# Nanobody mutations against a gp53-like domain

The target is the gp53-like domain-containing protein of Phascolarctobacterium faecium.

Target sequence: MVYKQWGYGNSESTQTFPIKFTNSVIGIYGSKRAINYEYTFAATSITNTNFFMSTRNAEGNSRVIACNWLAIGQ

Starting nanobody, numbered sequentially: QVQLAETGGGLVQPGGARTLSCAASESVLKRFSIGWYRQAPGKPRELVAEITTDGTIVYGDSLKGRFTISRDNAANTVNLQMNNLAPEDTALYYCNALFSSDYYETEYWGQGTQVTVSS

Here is the predicted structure of the unmutated complex.
């Protein structure tokens, strides 16, 4: 079965899925809750229970941004 | 015209402790989230901790409970208590003030305060 889970949180920290995915995470998609042209959303360090939500600029510099995210998996 | 003043840096022995303070006006502290970031030489800047206006706190994943952020409303500061310091904590520590809405952001950075942990 494919499940959809979502959340809202501050980037540059680990986001925990409400329910553990039992097989694999297919994808994680997000948007910043503010107009910001410098920092890019990425989901990294993905496990069946959590992921690191990153917003970093081209130089690799981090900055916290509030984001919505959607995770799809099994 | 937001001014952020960081204090508390300096040379520290391994295992030591330090408190960094970020001073700002009362109006800034009421309206802005305040964060501490650090940048070691040759590395990108990383989150240490952030405290929002409603008191929500975010810690960077690498710090694992050694650091605590808090507001001191009487002193108009946001403080970062750092415990059990190690050489890898050596960095320039910056205060950041961020206001964010659905339509725009406003942010300010301090000049930074150096923390150096001897090897």
């Amino acid at each position: 079965m494919v499940y959809k889970q979502w959340g809202y949180g501050n980037s540059e920290s680990t986001q925990t899925f409400p329910i553990k995915f039992t097989n694999s995470v297919i994808g994680i998609y997000g948007s910043k809750r503010a107009i910001n042209y410098e920092y890019t959303f990425a989901a990294t360090s993905i496990t069946n229970t959590n992921f690191f939500m990153s917003t970093r600029n081209a130089e690799g510099n981090s900055r916290v941004i509030a984001c919505n995210w959607l995770a799809i998996g099994q | 015209q937001v001014q952020l003043a960081e204090t508390g840096g300096g040379l520290v022995q391994p295992g030591g402790a330090r408190t960094l303070s970020c001073a700002a006006s009362e109006s800034v502290l009421k309206r802005f989230s305040i964060g501490w970031y650090r940048q070691a030489p040759g590395k990108p800047r990383e989150l240490v901790a952030e405290i929002t206006t409603d008191g929500t706190i975010v810690y960077g994943d690498s710090l694992k409970g050694r650091f605590t952020i808090s507001r001191d409303n009487a002193a108009n500061t946001v403080n970062l208590q750092m415990n059990n310091l190690a050489p890898e904590d050596t960095a320039l520590y910056y205060c950041n003030a961020l206001f964010s809405s659905d339509y725009y952001e406003t942010e300010y950075w301090g000049q930074g305060t150096q923390v150096t942990v001897s090897s």

Nothing here was measured; every structure and outcome is a computed prediction.

## Step 1: L98F, D102N, Y103W

In the binder's CDR3, L98 packed against target R63, while D102 and Y103 grazed target I35. These mutations probably left binding about as tight. The variant had no reliable pose to interpret, and the starting sequence remained the working design.

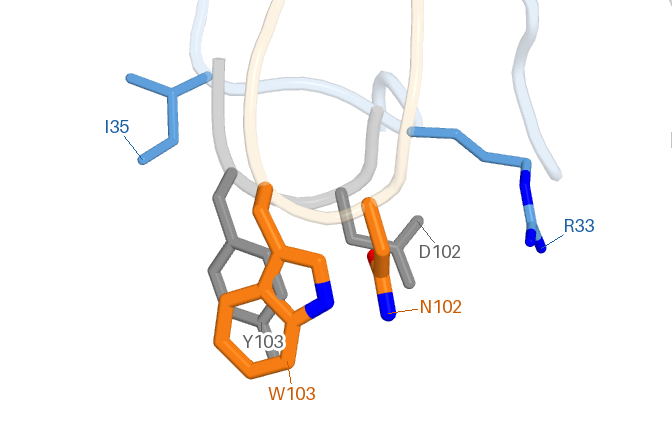
D102N and Y103W overlaid on the earlier pose near R33 and I35, with old side chains gray, new ones orange and target residues blue. Only one of the repeated predictions is pictured each time, with dashes for its possible hydrogen bonds; the text follows the consensus of the predictions, so the two can differ.

## Step 2: E50D, E105L

E50 in CDR2 rested on target V64; E105 in CDR3 hydrogen-bonded to target N36 and salt-bridged target R63. Together, the mutations appeared to favor binding, and became the working design.

D50 kept V64 and took over the salt bridge, while L105 packed on target A34 and I65. Binder Y37 and N96 gained hydrogen bonds to R63. Satisfying the arginine from elsewhere may have freed position 105 for nonpolar packing.

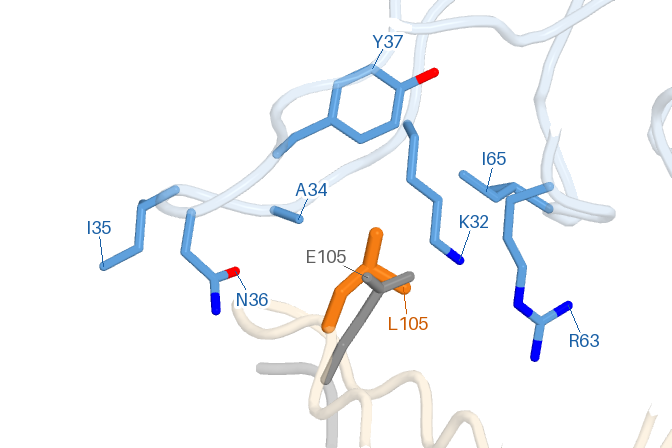
E105L near target A34, N36, R63 and I65.

## Step 3: D50N, L105E

D50 paired with target R63 and touched V64; L105 lay on target A34 and I65. Predicted binding was judged equivalent to the working design, which stayed.

N50 kept only V64, and E105 recovered its bonds to N36 and R63. Apparently either position could supply the arginine's countercharge at this stage.

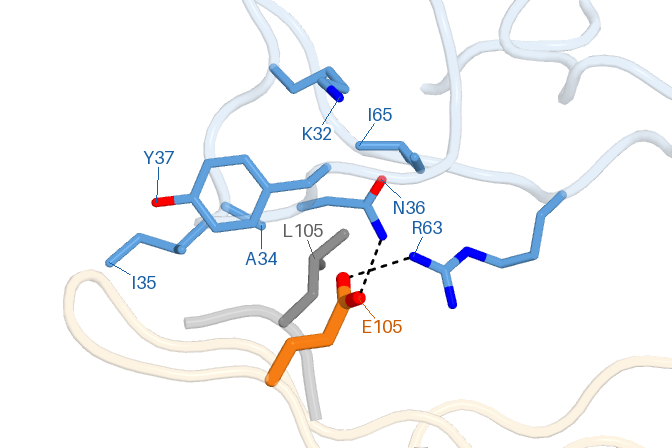
L105E near target A34, N36, R63 and I65.

## Step 4: D50E, L98F

Both old residues contacted target R63, D50 through charge and L98 through packing. The pair probably left the binder holding far less tightly and was dropped. No dependable pose emerged, though two larger side chains might have crowded the arginine.

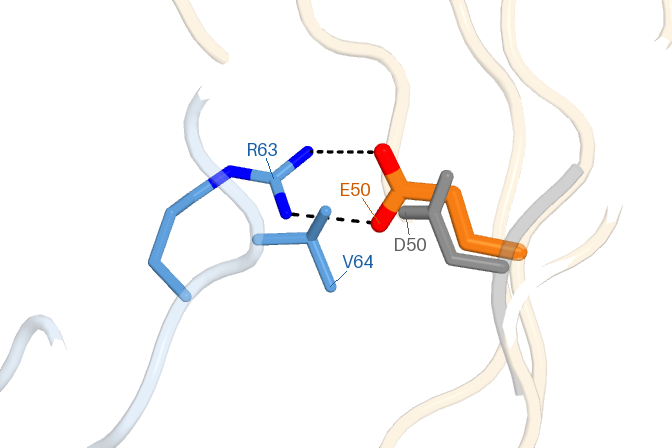
D50E beside target R63 and V64.

## Step 5: N96S, S100V, Y103D

In CDR3, N96 hydrogen-bonded to and packed on target R63, S100 had no steady partner, and Y103 made a backbone-to-backbone hydrogen bond with target I35. This set appeared to favor binding strongly and was carried forward.

The smaller S96 kept its hydrogen bond, V100 brushed target A34, and D103 preserved the backbone bond, which needs no aromatic ring. These modest changes do not explain so large a gain or single out one mutation.

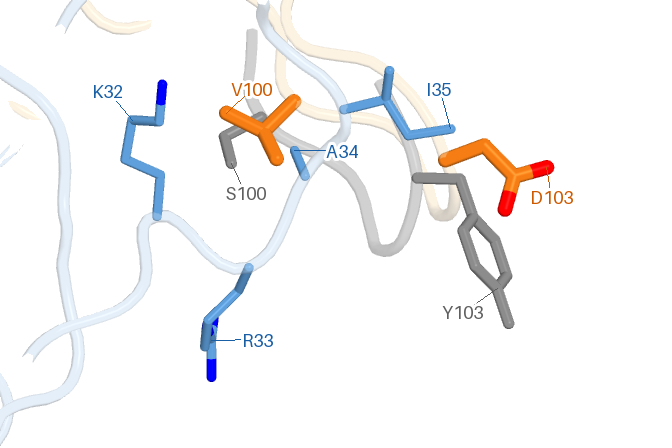
Y103D and S100V near target K32, R33, A34 and I35.

## Step 6: L98M, L105R

L98 packed on target R63, while L105 touched target I65 and paired backbones with target I35. Against the working design, predicted binding was judged far worse.

M98 still reached R63, but R105 touched only target N36, and binder D103 and Y104 also lost I35. A long, positive side chain near R63 may have dislodged this stretch of CDR3.

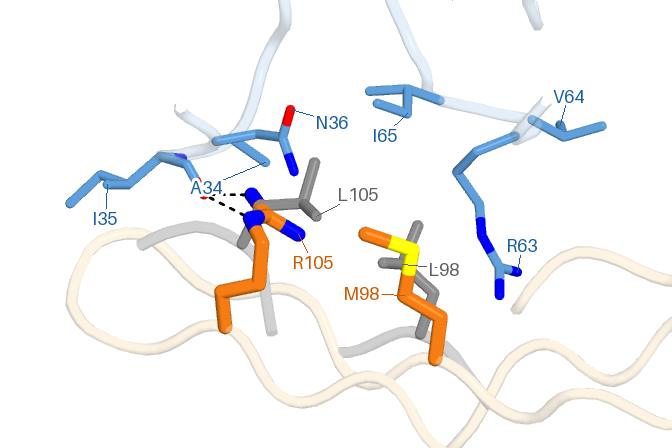
L105R and L98M near target I35, N36, R63 and I65.

## Step 7: D50N, S96P, L105N

D50 and S96 made polar contacts with target R63, and L105 held target I35 and I65. The combination probably weakened binding greatly, and gave no trustworthy pose.

Proline cannot replace serine's hydroxyl. Also, unlike in step 3, no acid at 105 compensated for neutralizing D50, so R63 may have been left short of partners.

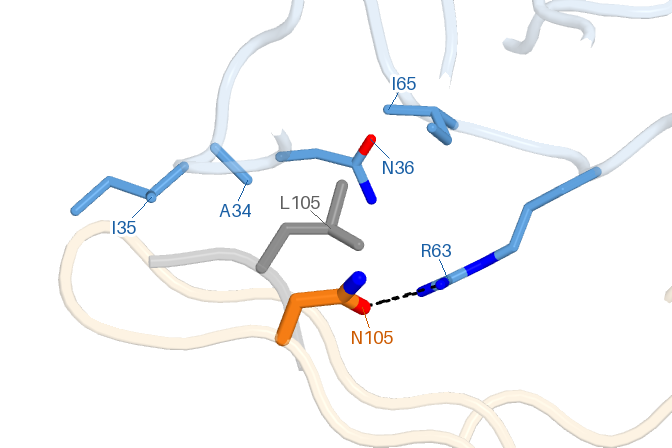
L105N near target I35, N36, R63 and I65.

## Step 8: V58L, D103F, E107Q

V58 in CDR2 touched target N10 and V64, and D103 bonded to target I35's backbone. E107 in CDR3 salt-bridged target R63 and hydrogen-bonded to target Y39, close to the like-charged target E38.

Together, the mutations appeared to disfavor binding heavily. The pose was uncertain, but the loss of E107's charge is one plausible cause.

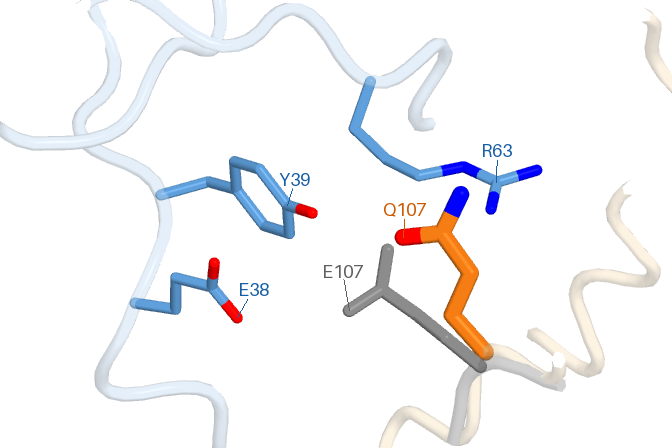
E107Q overlaid on the earlier pose near target E38, Y39 and R63.

## Step 9: V58E, V100M, Y104I

V58 sat against target N10 and V64, V100 skimmed target A34, and Y104 in CDR3 packed on target I35. Predicted binding was judged much worse, with no reliable pose. E58 might be repelled by nearby target E12, though reshaping the two CDR3 contacts could matter as much.

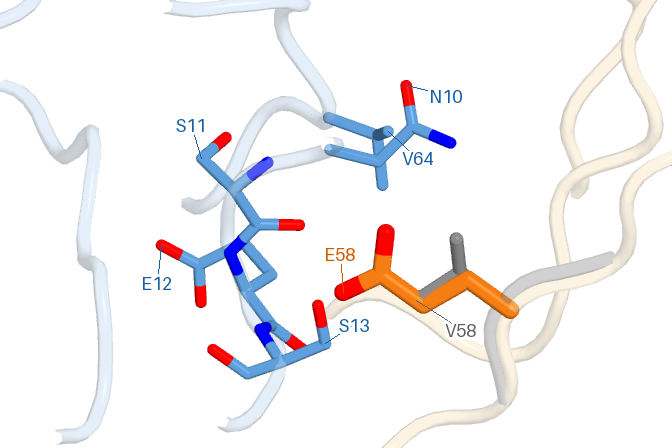
V58E overlaid on the earlier pose near target N10, E12 and V64.

## Step 10: I57T, S96N, L105D

I57 in CDR2 had no steady partner, S96 bonded to target R63, and L105 engaged target I35 and I65. These mutations probably left the binder much less tightly bound.

T57 still made no lasting contact, and N96 kept the R63 bond. D105 hydrogen-bonded to the backbone of target I35 and N36 but lost I65, while binder D103 and Y104 let go of I35. The new polar bonds seemingly could not replace the old arrangement.

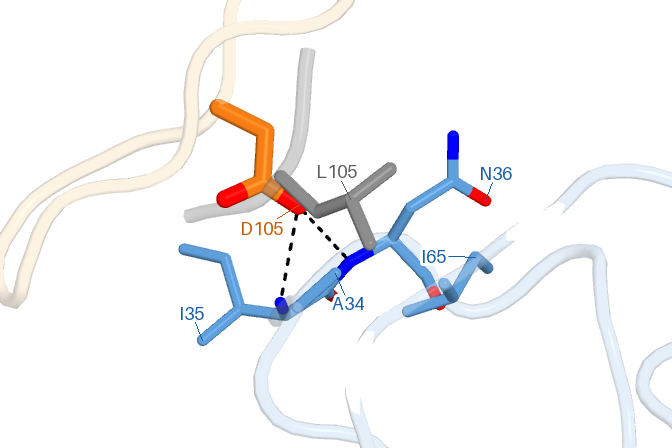
L105D near target A34, I35, N36 and I65.

## Step 11: D102T, E107Q

D102 only grazed target R33, whereas E107 engaged target Y39 and R63. The pair appeared to disfavor binding sharply, and the pose was unresolved.

Both E107Q variants had now fared badly, suggesting that the salt bridge outweighs any repulsion from target E38. Neither tested that mutation alone.

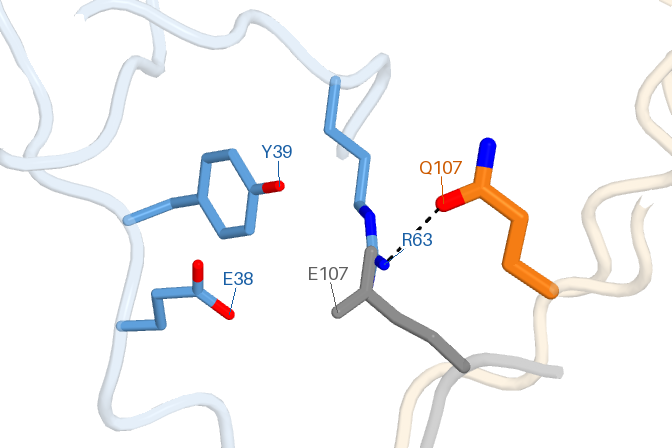
E107Q beside target E38, Y39 and R63.

## Step 12: I34M, L98T

Binder I34 in CDR1 had no steady target contact, and L98 packed on target R63. Predicted binding was judged better, making this the working design.

M34 stayed off the interface, and T98 retained R63. Binder W109 now packed on R63 too, V100 settled onto target A34, and D103 packed on target I35. The smaller threonine may have let CDR3 sit closer, although M34 could have helped indirectly. D50 no longer showed its salt bridge.

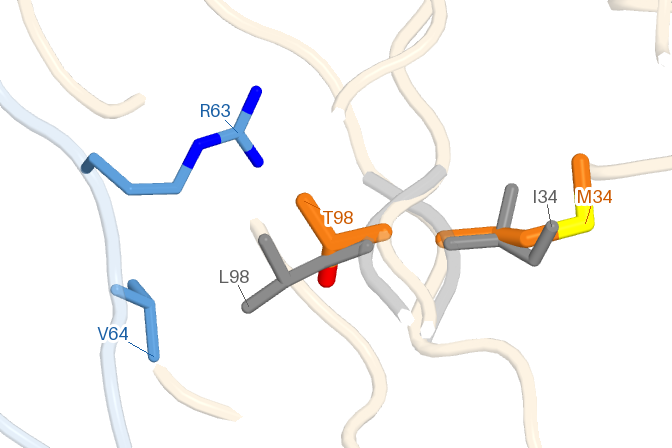
L98T and I34M, with target R63 and V64.

## Step 13: D50Y, S96Q

D50 rested on target V64, and S96 hydrogen-bonded to target R63. The mutations probably loosened binding greatly.

Y50 kept V64, but Q96 hardly reached R63. Binder Y37 lost its hydrogen bond to the arginine, and T98 lost its packing there. The added bulk likely disturbed how R63 was seated.

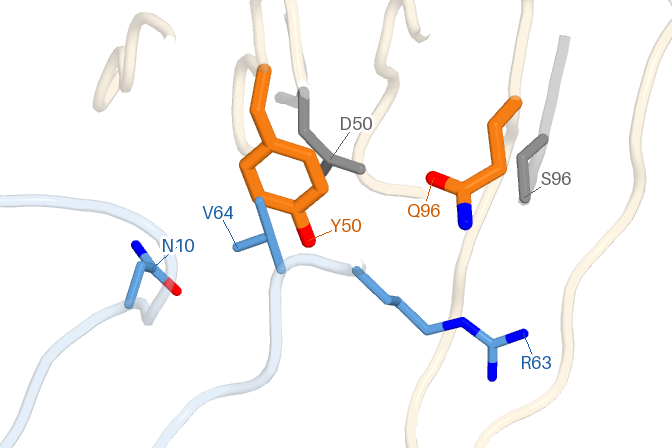
D50Y and S96Q near target N10, R63 and V64.

## Step 14: V58F, D103Y

V58 touched target N10, while D103 packed on target I35 and bonded to its backbone. Together, these aromatic substitutions appeared to disfavor binding.

F58 added target V64, and Y103 kept both I35 contacts. The contacts therefore do not explain the decline.

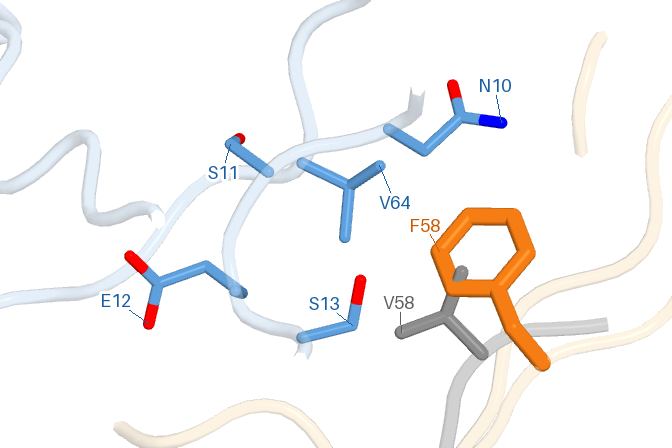
V58F near target N10, E12 and V64.

## Step 15: V100L, L105D

V100 packed on target A34; L105 packed on target N36 and I65 and paired backbones with I35. Predicted binding was judged far worse.

L100 kept A34. D105 bonded to N36 and salt-bridged target R63 but lost I35 and I65, while binder Y37 and S96 lost their hydrogen bonds to R63. The new salt bridge may have come at the expense of better interactions.

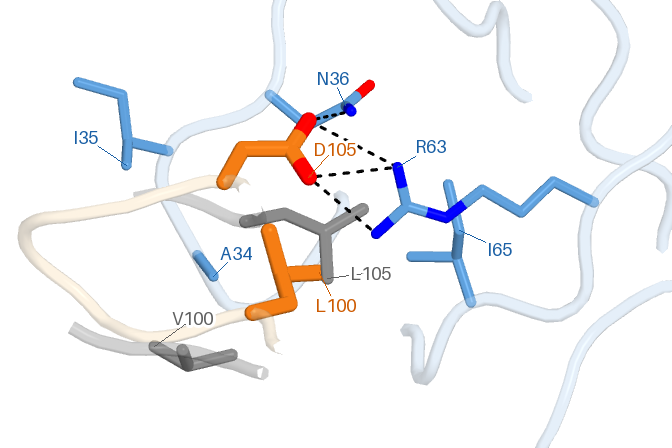
L105D and V100L near target A34, I35, N36, R63 and I65.

## Step 16: D50L, D54N, L105G

D50 touched target V64, D54 in CDR2 had no steady partner, and L105 contacted target I35, N36 and I65. This set probably left binding far weaker, and no credible pose was found. Glycine removes side-chain packing and loosens a loop, while leucine at 50 may suit the charged R63 poorly.

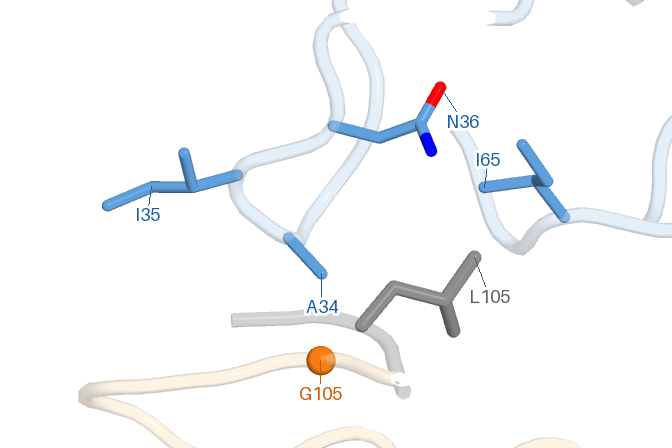
L105G overlaid on the earlier pose near target I35, N36 and I65.

## Step 17: D50G, Y59H

In CDR2, D50 packed on target V64 and Y59 brushed target E12. The pair appeared to disfavor binding strongly.

G50 had no steady contact, H59 only skimmed target S13, and binder Y37 lost its packing on target S62. Removing the side chain at 50 may have left a gap beside V64.

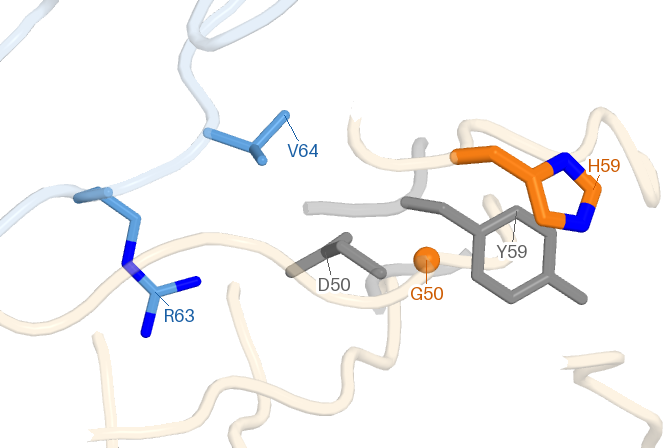
D50G and Y59H, with target R63 and V64.

## The final design

The best design came from step 12 and carried I34M, E50D, N96S, L98T, S100V, Y103D and E105L. It was predicted to bind far better than the start, with a confidently modelled interface.

Final sequence: QVQLAETGGGLVQPGGARTLSCAASESVLKRFSMGWYRQAPGKPRELVADITTDGTIVYGDSLKGRFTISRDNAANTVNLQMNNLAPEDTALYYCSATFVSDDYLTEYWGQGTQVTVSS

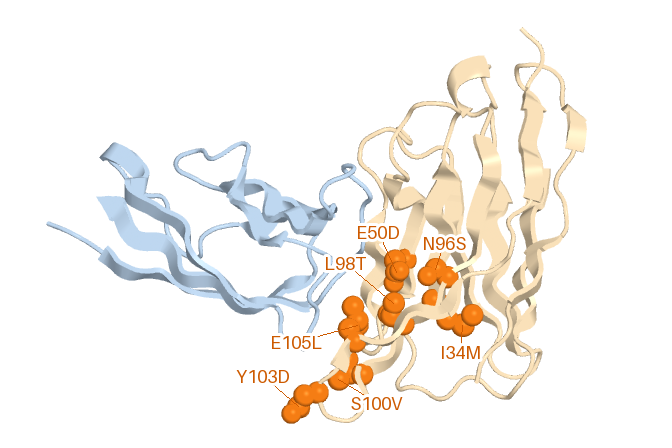
The final complex, with the target pale blue, the binder pale orange and changed side chains as orange spheres.

## What this target wants from a binder

The predictions favor surrounding target R63 with an acid at binder 107, hydrogen-bonding side chains at 37 and 96, a compact threonine at 98, and W109 for packing. They also favor a short side chain, preferably aspartate, at 50 against target V64. Binder framework residues P44, R45 and L47 hold the same target loop, from G60 to V64.

Around target I35, the predictions favor backbone hydrogen bonds from binder D103 and L105, supported by V100 on target A34, Y104 on I35 and the leucine on I65. Glutamate at 105 was tolerated only in an early design with N50.

They argue against neutralizing E107, putting bulk or glycine at 50, enlarging 58 or 96, and placing arginine, aspartate, asparagine or glycine at 105. Every step combined mutations, so these single-position preferences remain inferences.